Minibinder mutations against a Poaceae MULE transposase domain-containing protein

A tryptophan just beyond the end of a β-strand marks the binding site on the target, a MULE transposase domain-containing protein from the grass family, Poaceae. The starting design is a 67-residue minibinder.

Target sequence: MAWRAKQKALEWRFGTYKDSYHHLPCLLELLQSRNLGTIIDIGDYQDENGDRILQRAFWSFGCMIEAFQHCRPVLYVDGTFLTGMYKGQLLTCIGVDANNMVVPIAFAFVESENVESWLWFLPLIKRAVVCDRLNVCVLQDWHSGLARPS

Starting design: MPSPSDRPYLIDFNPEDGPDDFRIYYVDEDGSVYLVLSDGSVEPYEPDEDQREALRYRPLLRAAVAQ

Here is the predicted structure of the unmutated complex.
């Protein structure tokens, strides 16, 4: 019963797996209207039935982008699997403020954590978050895997 | 128990490069840094002070995502 109730709550909030990816762009646009300077990038496609299927979604709220300008010039990126019935991964980008406290900077949902997803996510961070700031480095552990084929 | 998946890549964003471009460095277990070339090969690289400073934050940042 608890497992079934959790599944129903997720379906009600986001719909089924297919439906929740349909509603996420609308949710992000609403949150963007409440936070000026927010950057969102949505990738989708149509399947054989004409249904729009969310492929990936990037977001960085304007307050996160502004906070980064006062953070140390380093970001850390990683990916994690989504649990339950959803098939996909969350990419995260975090920074460090002047008090050495970790702060969230940007996020993405992707179908899988692969080279194509990272080659999409990293340029968005560069354009949206780093912008004109010099000497910013991004750290990534190998198992999240950008540049090493195999 | 280090593995290749536990070693950081360092990615350098340079605004003088195109908006979608960045440079990738591989950091070995001993802290040696290599530039990753477009054909996938690597060559030794001496990190600058900003890159060294960024690498010092890796333990803090890695611990934060592990939670």
């Amino acid at each position: 019963m608890a497992w079934r109730a959790k599944q129903k709550a997720l379906e009600w909030r986001f719909g089924t797996y297919k439906d929740s990816y349909h509603h996420l762009p609308c949710l992000l646009e609403l949150l963007q209207s409440r936070n000026l300077g927010t950057i969102i990038d949505i990738g989708d496609y149509q399947d054989e039935n004409g249904d729009r299927i969310l492929q990936r979604a990037f977001w960085s709220f304007g307050c996160m982008i502004e906070a980064f300008q006062h953070c140390r010039p380093v970001l850390y990126v990683d990916g994690t699997f989504l649990t339950g019935m959803y098939k996909g991964q969350l990419l995260t980008c975090i920074g460090v403020d002047a008090n050495n406290m970790v702060v969230p900077i940007a996020f993405a949902f992707v179908e899988s954590e692969n080279v194509e997803s990272w080659l999409w996510f990293l340029p968005l961070i560069k354009r949206a978050v780093v912008c004109d700031r010099l000497n910013v480095c991004v750290l990534q552990d190998w198992h999240s895997g950008l540049a090493r084929p195999s | 128990m280090p593995s290749p998946s536990d070693r950081p890549y360092l990615i350098d964003f340079n605004p003088e490069d195109g908006p979608d471009d960045f440079r990738i460095y591989y950091v070995d277990e001993d802290g040696s840094v290599y530039l990753v070339l477009s054909d996938g090969s690597v060559e030794p690289y001496e990190p600058d002070e900003d890159q060294r400073e960024a690498l010092r934050y890796r333990p803090l940042l890695r611990a934060a995502v592990a939670q």

That tryptophan is target Trp142. The binder's first strand and the loop after it pair with the target backbone at Val136, Val138 and Gln140, while its helix lies across target Val74, Tyr76 and Val96. Every structure and effect on binding described here is computed, not measured. Each candidate is made from and compared with the baseline, the best design so far.

1. Ala54→Ile changes a binder helix residue that rests against target Val74 and Cys137. The mutation is predicted to weaken binding greatly, and the starting design remains the baseline. No reliable model of the complex emerges, so the new contacts are unknown. A β-branched side chain probably needs more room than alanine's methyl group occupies here.

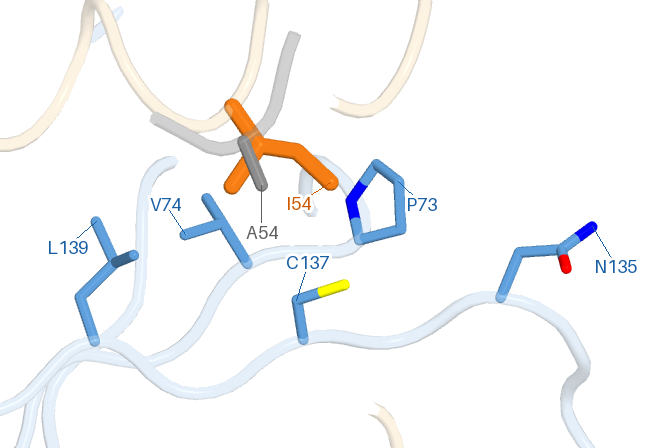
Binder Ala54→Ile near target Val74, Cys137 and Leu139, with the old side chain gray, the new one orange and target residues blue. In every panel, a dashed line is a polar contact in that particular model; the text follows the consensus of the predictions, so the two can differ.

2. This candidate combines binder Arg7→Pro, Tyr9→Ile and Arg58→Tyr. Arg7 shares a backbone hydrogen bond with target Trp142, and Tyr9 pairs with target Gln140 while touching Trp142. Arg58 meets target Leu139 and forms a salt bridge with Asp141. Together the mutations are predicted to boost binding, and all three enter the baseline. Pro7 only grazes Trp142, Ile9 keeps its predecessor's contacts, and Tyr58 lies against target Tyr76 and Leu139 while hydrogen-bonding to Asp141. The added aromatic packing may help, but no mutation can be credited separately.

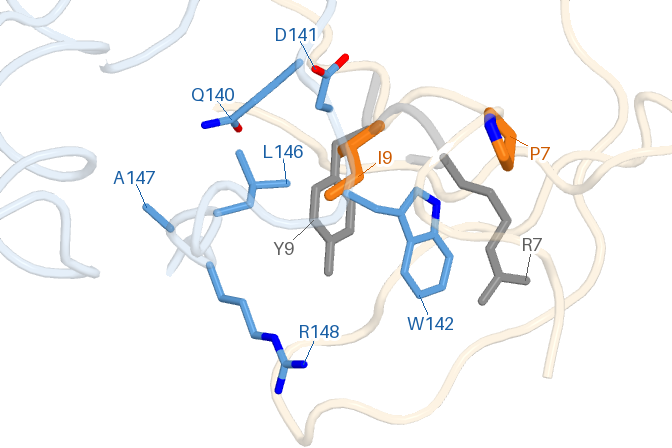
Binder Tyr9→Ile and Arg7→Pro beside target Gln140, Asp141 and Trp142.

3. Binder Pro15→Ser, Asp50→Ser and Tyr57→Leu come together. Pro15 touches target Leu134, Asp50 hydrogen-bonds to target Asn135, and Tyr57 covers target Arg72, Val74 and Val96, with a hydrogen bond to Arg72. Predicted binding is about the same, so the baseline stays. Both hydrogen bonds disappear and Ser15 merely brushes target Lys126, but Ser50 still meets Asn135 and Leu57 retains Arg72 and Val74. Those bonds appear dispensable.

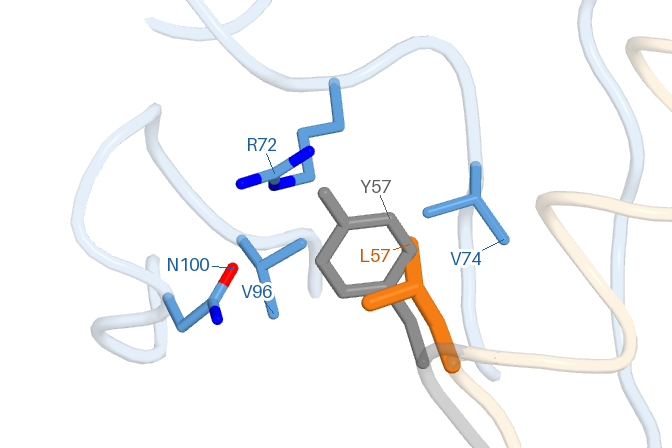
Binder Tyr57→Leu among target Arg72, Val74 and Val96.

4. Ala54→Glu replaces the binder methyl group facing target Val74 and Cys137. It is predicted to diminish binding and is not kept. Glu54 retains both neighbors and reaches target Pro73, while binder Asp50 loses target Asn135. A longer, charged side chain likely suits this close, mostly nonpolar spot poorly.

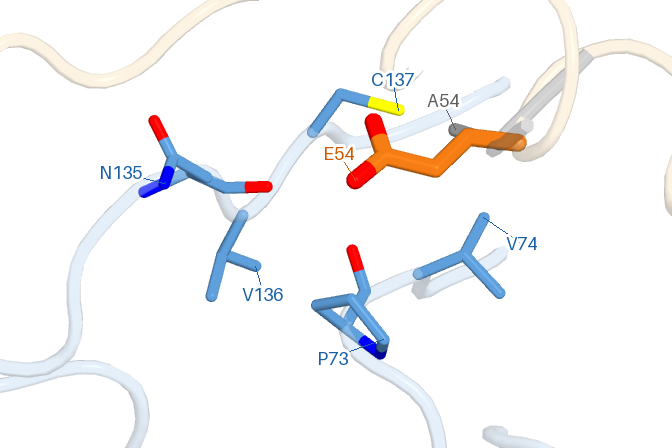
Binder Ala54→Glu with target Pro73, Val74, Asn135 and Cys137.

5. Ile9→Tyr and Tyr26→Arg alter two binder residues that touch target Trp142; Ile9 also pairs with the backbone of target Gln140. The pair is predicted to leave binding essentially unchanged and is set aside. Those contacts all persist, which may explain the result, and Tyr9 additionally reaches target Ala147.

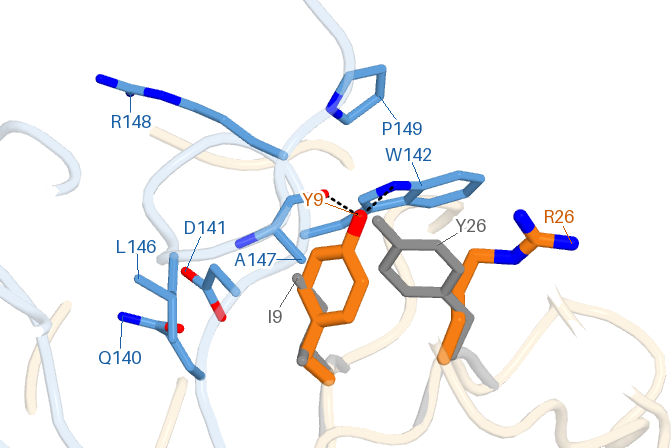
Binder Ile9→Tyr and Tyr26→Arg around target Gln140, Trp142 and Ala147.

6. Ile9→Leu reshapes the binder strand residue that pairs with target Gln140 and leans on Trp142. Little change in binding is predicted, and the baseline keeps isoleucine. Leu9 holds both contacts and also touches target Gly145 and Ala147. Because the pairing uses backbone atoms, it can probably accommodate several hydrophobic side chains.

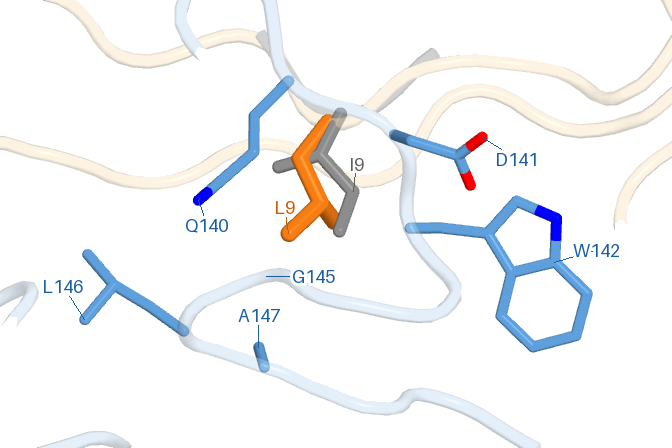
Binder Ile9→Leu next to target Gln140, Trp142, Gly145 and Ala147.

7. Phe13→Ala removes a binder ring that sits among target Leu122, Ile125, Lys126, Val130 and Val138, at a residue whose backbone bonds to target Val136. Binding is predicted to stay about level, and Phe13 is retained. Ala13 keeps the backbone bond and the Lys126 contact, while binder Pro15 gains target Asp132 and binder Phe22 gains Lys126. The loop may compensate, though the contacts do not fully explain this tolerance.

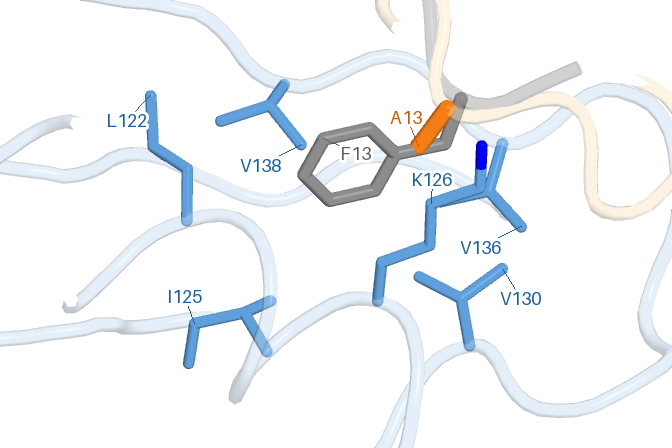
Binder Phe13→Ala amid target Leu122, Lys126, Val130 and Val138.

8. Asp50→Thr changes the binder helix residue that hydrogen-bonds to target Asn135. With no appreciable effect predicted on binding, the baseline stands. Thr50 touches Asn135 without the bond, again suggesting that this polar interaction contributes little.

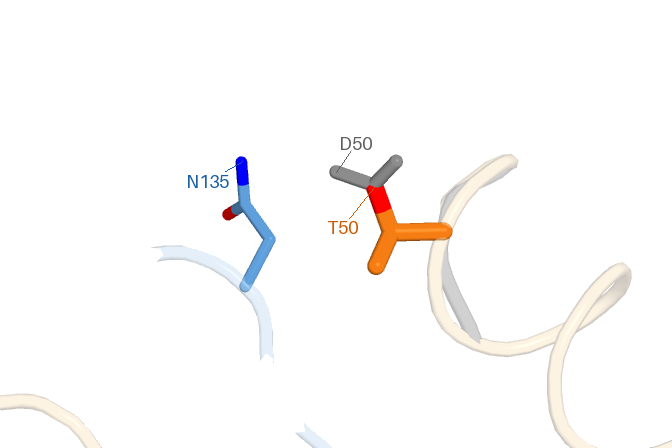
Binder Asp50→Thr beside target Asn135.

9. Leu61→Gln and Ala64→Ile lie farther along the binder helix. Leu61 contacts target Val74, Tyr76, Ile94 and Val96, and Ala64 meets target Val102. The combination is predicted to diminish binding sharply and is dropped. Gln61 keeps only Tyr76 and Val96, while Ile64 stays on Val102. A polar amide on a hydrophobic surface, extra bulk at position 64, or both could be responsible.

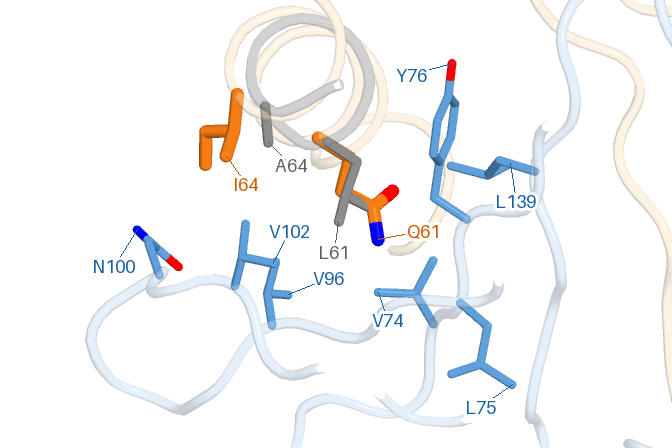
Binder Leu61→Gln and Ala64→Ile facing target Tyr76, Val96 and Val102.

10. The binder receives Ile11→Asp, Ala54→Phe and Tyr57→Phe. Ile11 touches target Leu122, Val138 and Leu146 and pairs with the Val138 backbone. Ala54 faces target Val74 and Cys137, while Tyr57 bonds to target Arg72 and covers Val74 and Val96. This set is predicted to weaken binding severely, leaving the baseline in place. The binder's placement is too uncertain to assign contacts. Buried charge at position 11 and crowding at 54 are both plausible causes.

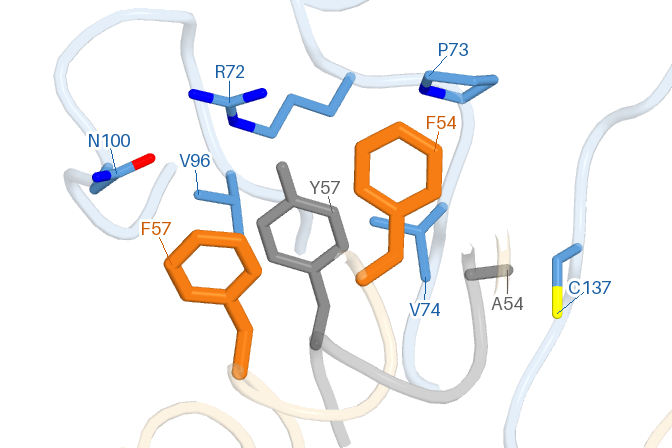
Binder Tyr57→Phe and Ala54→Phe near target Arg72, Val74, Val96 and Cys137.

11. Ile24→Trp, Leu61→Trp and Ala64→Trp put three indole rings on the binder. Ile24 touches target Leu146, Leu61 spans target Val74, Tyr76, Ile94 and Val96, and Ala64 meets target Val102. The mutations are predicted to diminish binding greatly, and none is carried forward. The tryptophans reach Leu146, Tyr76, Val96 and Val102 but find no new partners, and binder Tyr57 and Leu60 lose target Val96 and Asn100, respectively. The added bulk may keep the helix from seating closely.

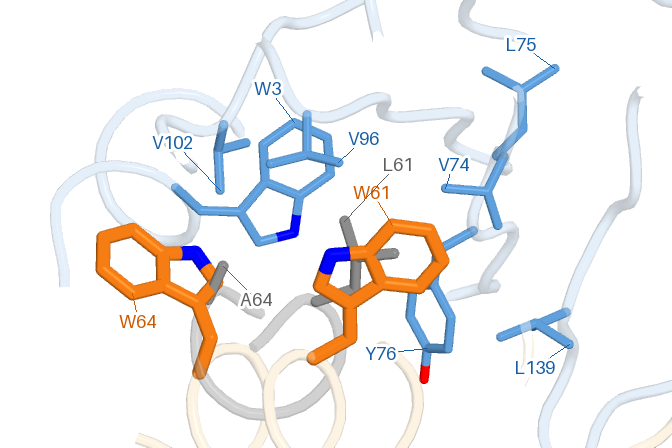
Binder Leu61→Trp and Ala64→Trp with target Trp3, Tyr76, Val96 and Val102.

12. Val36→Glu changes a residue in the binder's third strand that has no lasting target contact. Predicted binding hardly moves, and the mutation is not adopted. Glu36 finds no consistent partner either, so the position probably lies outside the working interface.

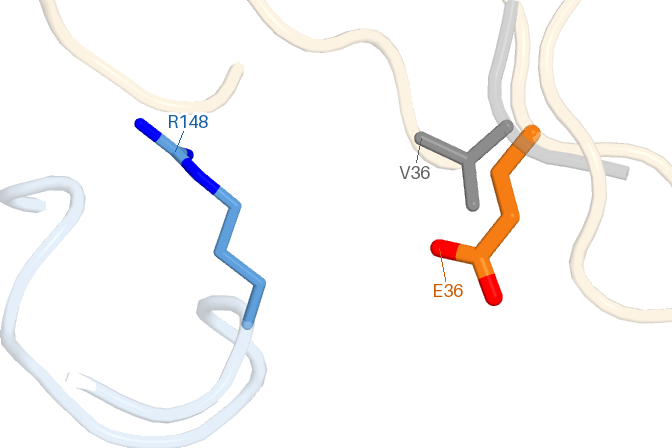
Binder Val36→Glu shown with target Arg148.

13. Binder Asp21→Glu is paired with Val27→Ala. Asp21 makes a backbone hydrogen bond to target Lys126, whereas Val27, in the second strand, has no persistent target contact. The candidate is predicted to weaken binding and is discarded. Glu21 keeps the bond and Ala27 gains no partner, so the contacts do not explain the loss.

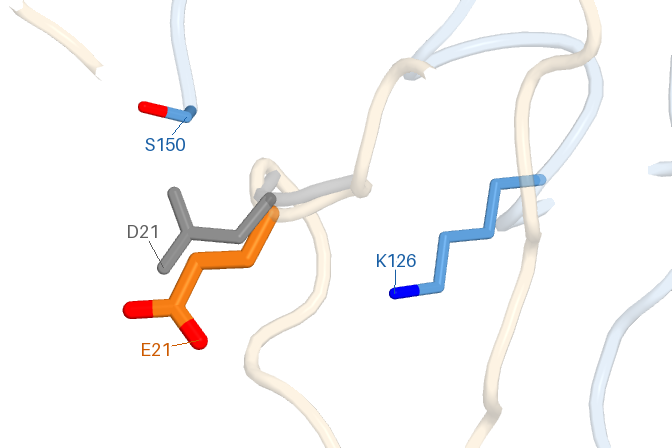
Binder Asp21→Glu with target Lys126 and Ser150.

14. Tyr26→Arg, now alone, replaces a ring on the binder's second strand that rests on target Trp142. It is predicted to strengthen binding and joins the baseline. Arg26 touches both Trp142 and target Ala147, and its long, positively charged side chain may lie favorably against the indole ring. The neutral result of candidate 5 suggests that Ile9→Tyr offsets this benefit.

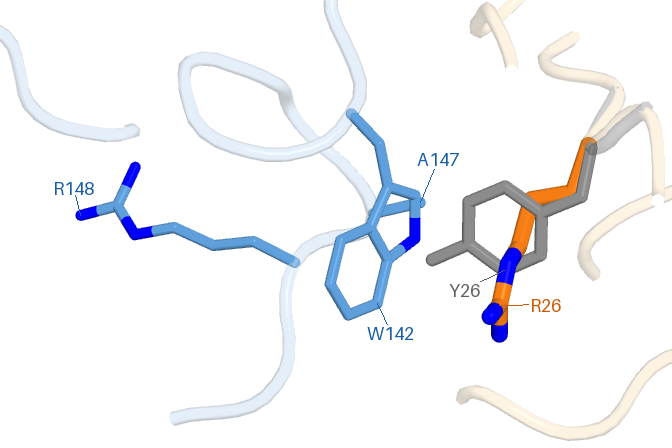
Binder Tyr26→Arg beside target Trp142, Ala147 and Arg148.

15. Binder Phe22→Leu, Ile24→Gln and Ala54→Thr are tried together. Phe22 contacts target Leu122, Pro123 and Leu146, Ile24 shares Leu146, and Ala54 sits on target Val74 and Cys137. The trio is predicted to weaken binding by a wide margin, so the baseline holds. Leu22 keeps only Leu122, Gln24 stays on Leu146, and Thr54 adds target Leu139, while binder Ile11 loses its packing against Leu122 and Val138. A thinner hydrophobic cluster and crowding at position 54 may both contribute.

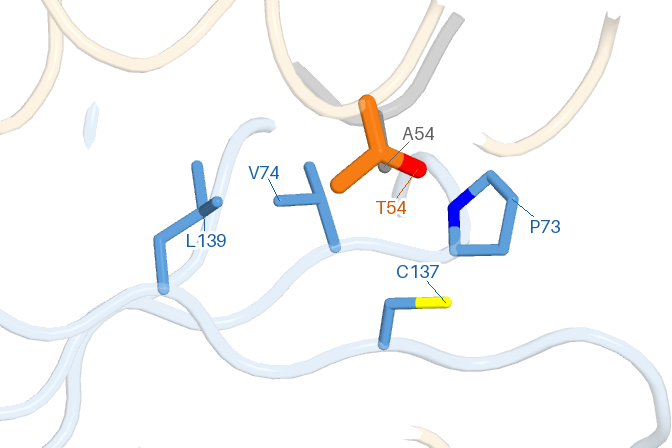
Binder Ala54→Thr among target Val74, Cys137 and Leu139.

16. Pro8→Tyr and Leu61→Val change the binder's first strand and its helix. Pro8 skims target Gln140, and Leu61 contacts target Val74, Tyr76, Ile94 and Val96. The pair is predicted to boost binding, and both enter the baseline. Tyr8 lightly brushes target Leu139 through Trp142, and Val61 keeps only Tyr76. Binder Arg62 gains packing against target Asp141, and binder Val65 trades target Asp78 and Ile94 for Trp3. A smaller nonpolar residue may let the helix settle differently, or tyrosine may suit the strand better than proline; the effects cannot be separated.

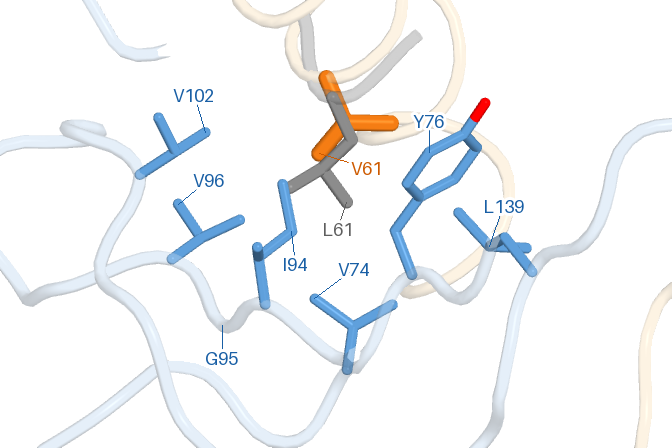
Binder Leu61→Val facing target Val74, Tyr76, Ile94 and Val96.

The best design overall is candidate 16, which carries Arg7→Pro, Pro8→Tyr, Tyr9→Ile, Tyr26→Arg, Arg58→Tyr and Leu61→Val. Together these are predicted to strengthen binding greatly over the starting design, and the interface is modelled with confidence.

Final design: MPSPSDPYILIDFNPEDGPDDFRIYRVDEDGSVYLVLSDGSVEPYEPDEDQREALRYYPLVRAAVAQ

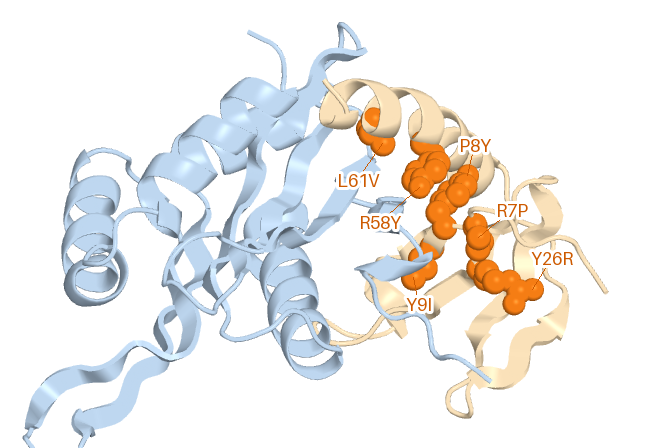
The whole final complex, with the target pale blue, the binder pale orange and side chains that differ from the start as orange spheres.

Against this target, the predictions favor backbone pairing of binder positions 9, 11 and 13 with target Gln140, Val138 and Val136. Around target Trp142, they favor isoleucine or leucine at binder position 9 and arginine at 26. Hydrophobic residues at 11, 22 and 24 cover the patch around target Leu122 and Leu146 and appear worth keeping, although they are only tested in combinations.

On the binder helix, the predictions favor alanine at 54, against target Val74 and Cys137. With less certainty, because the evidence comes from grouped mutations, they also favor tyrosine at 58 beside target Tyr76 and Asp141, a modest aliphatic residue at 61 and a small one at 64. The ring at binder position 13 and the hydrogen bonds from 50 and 57 seem optional. The changes they disfavor are enlarging position 54 and, in the combinations tried, adding bulk at 64, charge at 11, or glutamine or tryptophan at 24 and 61.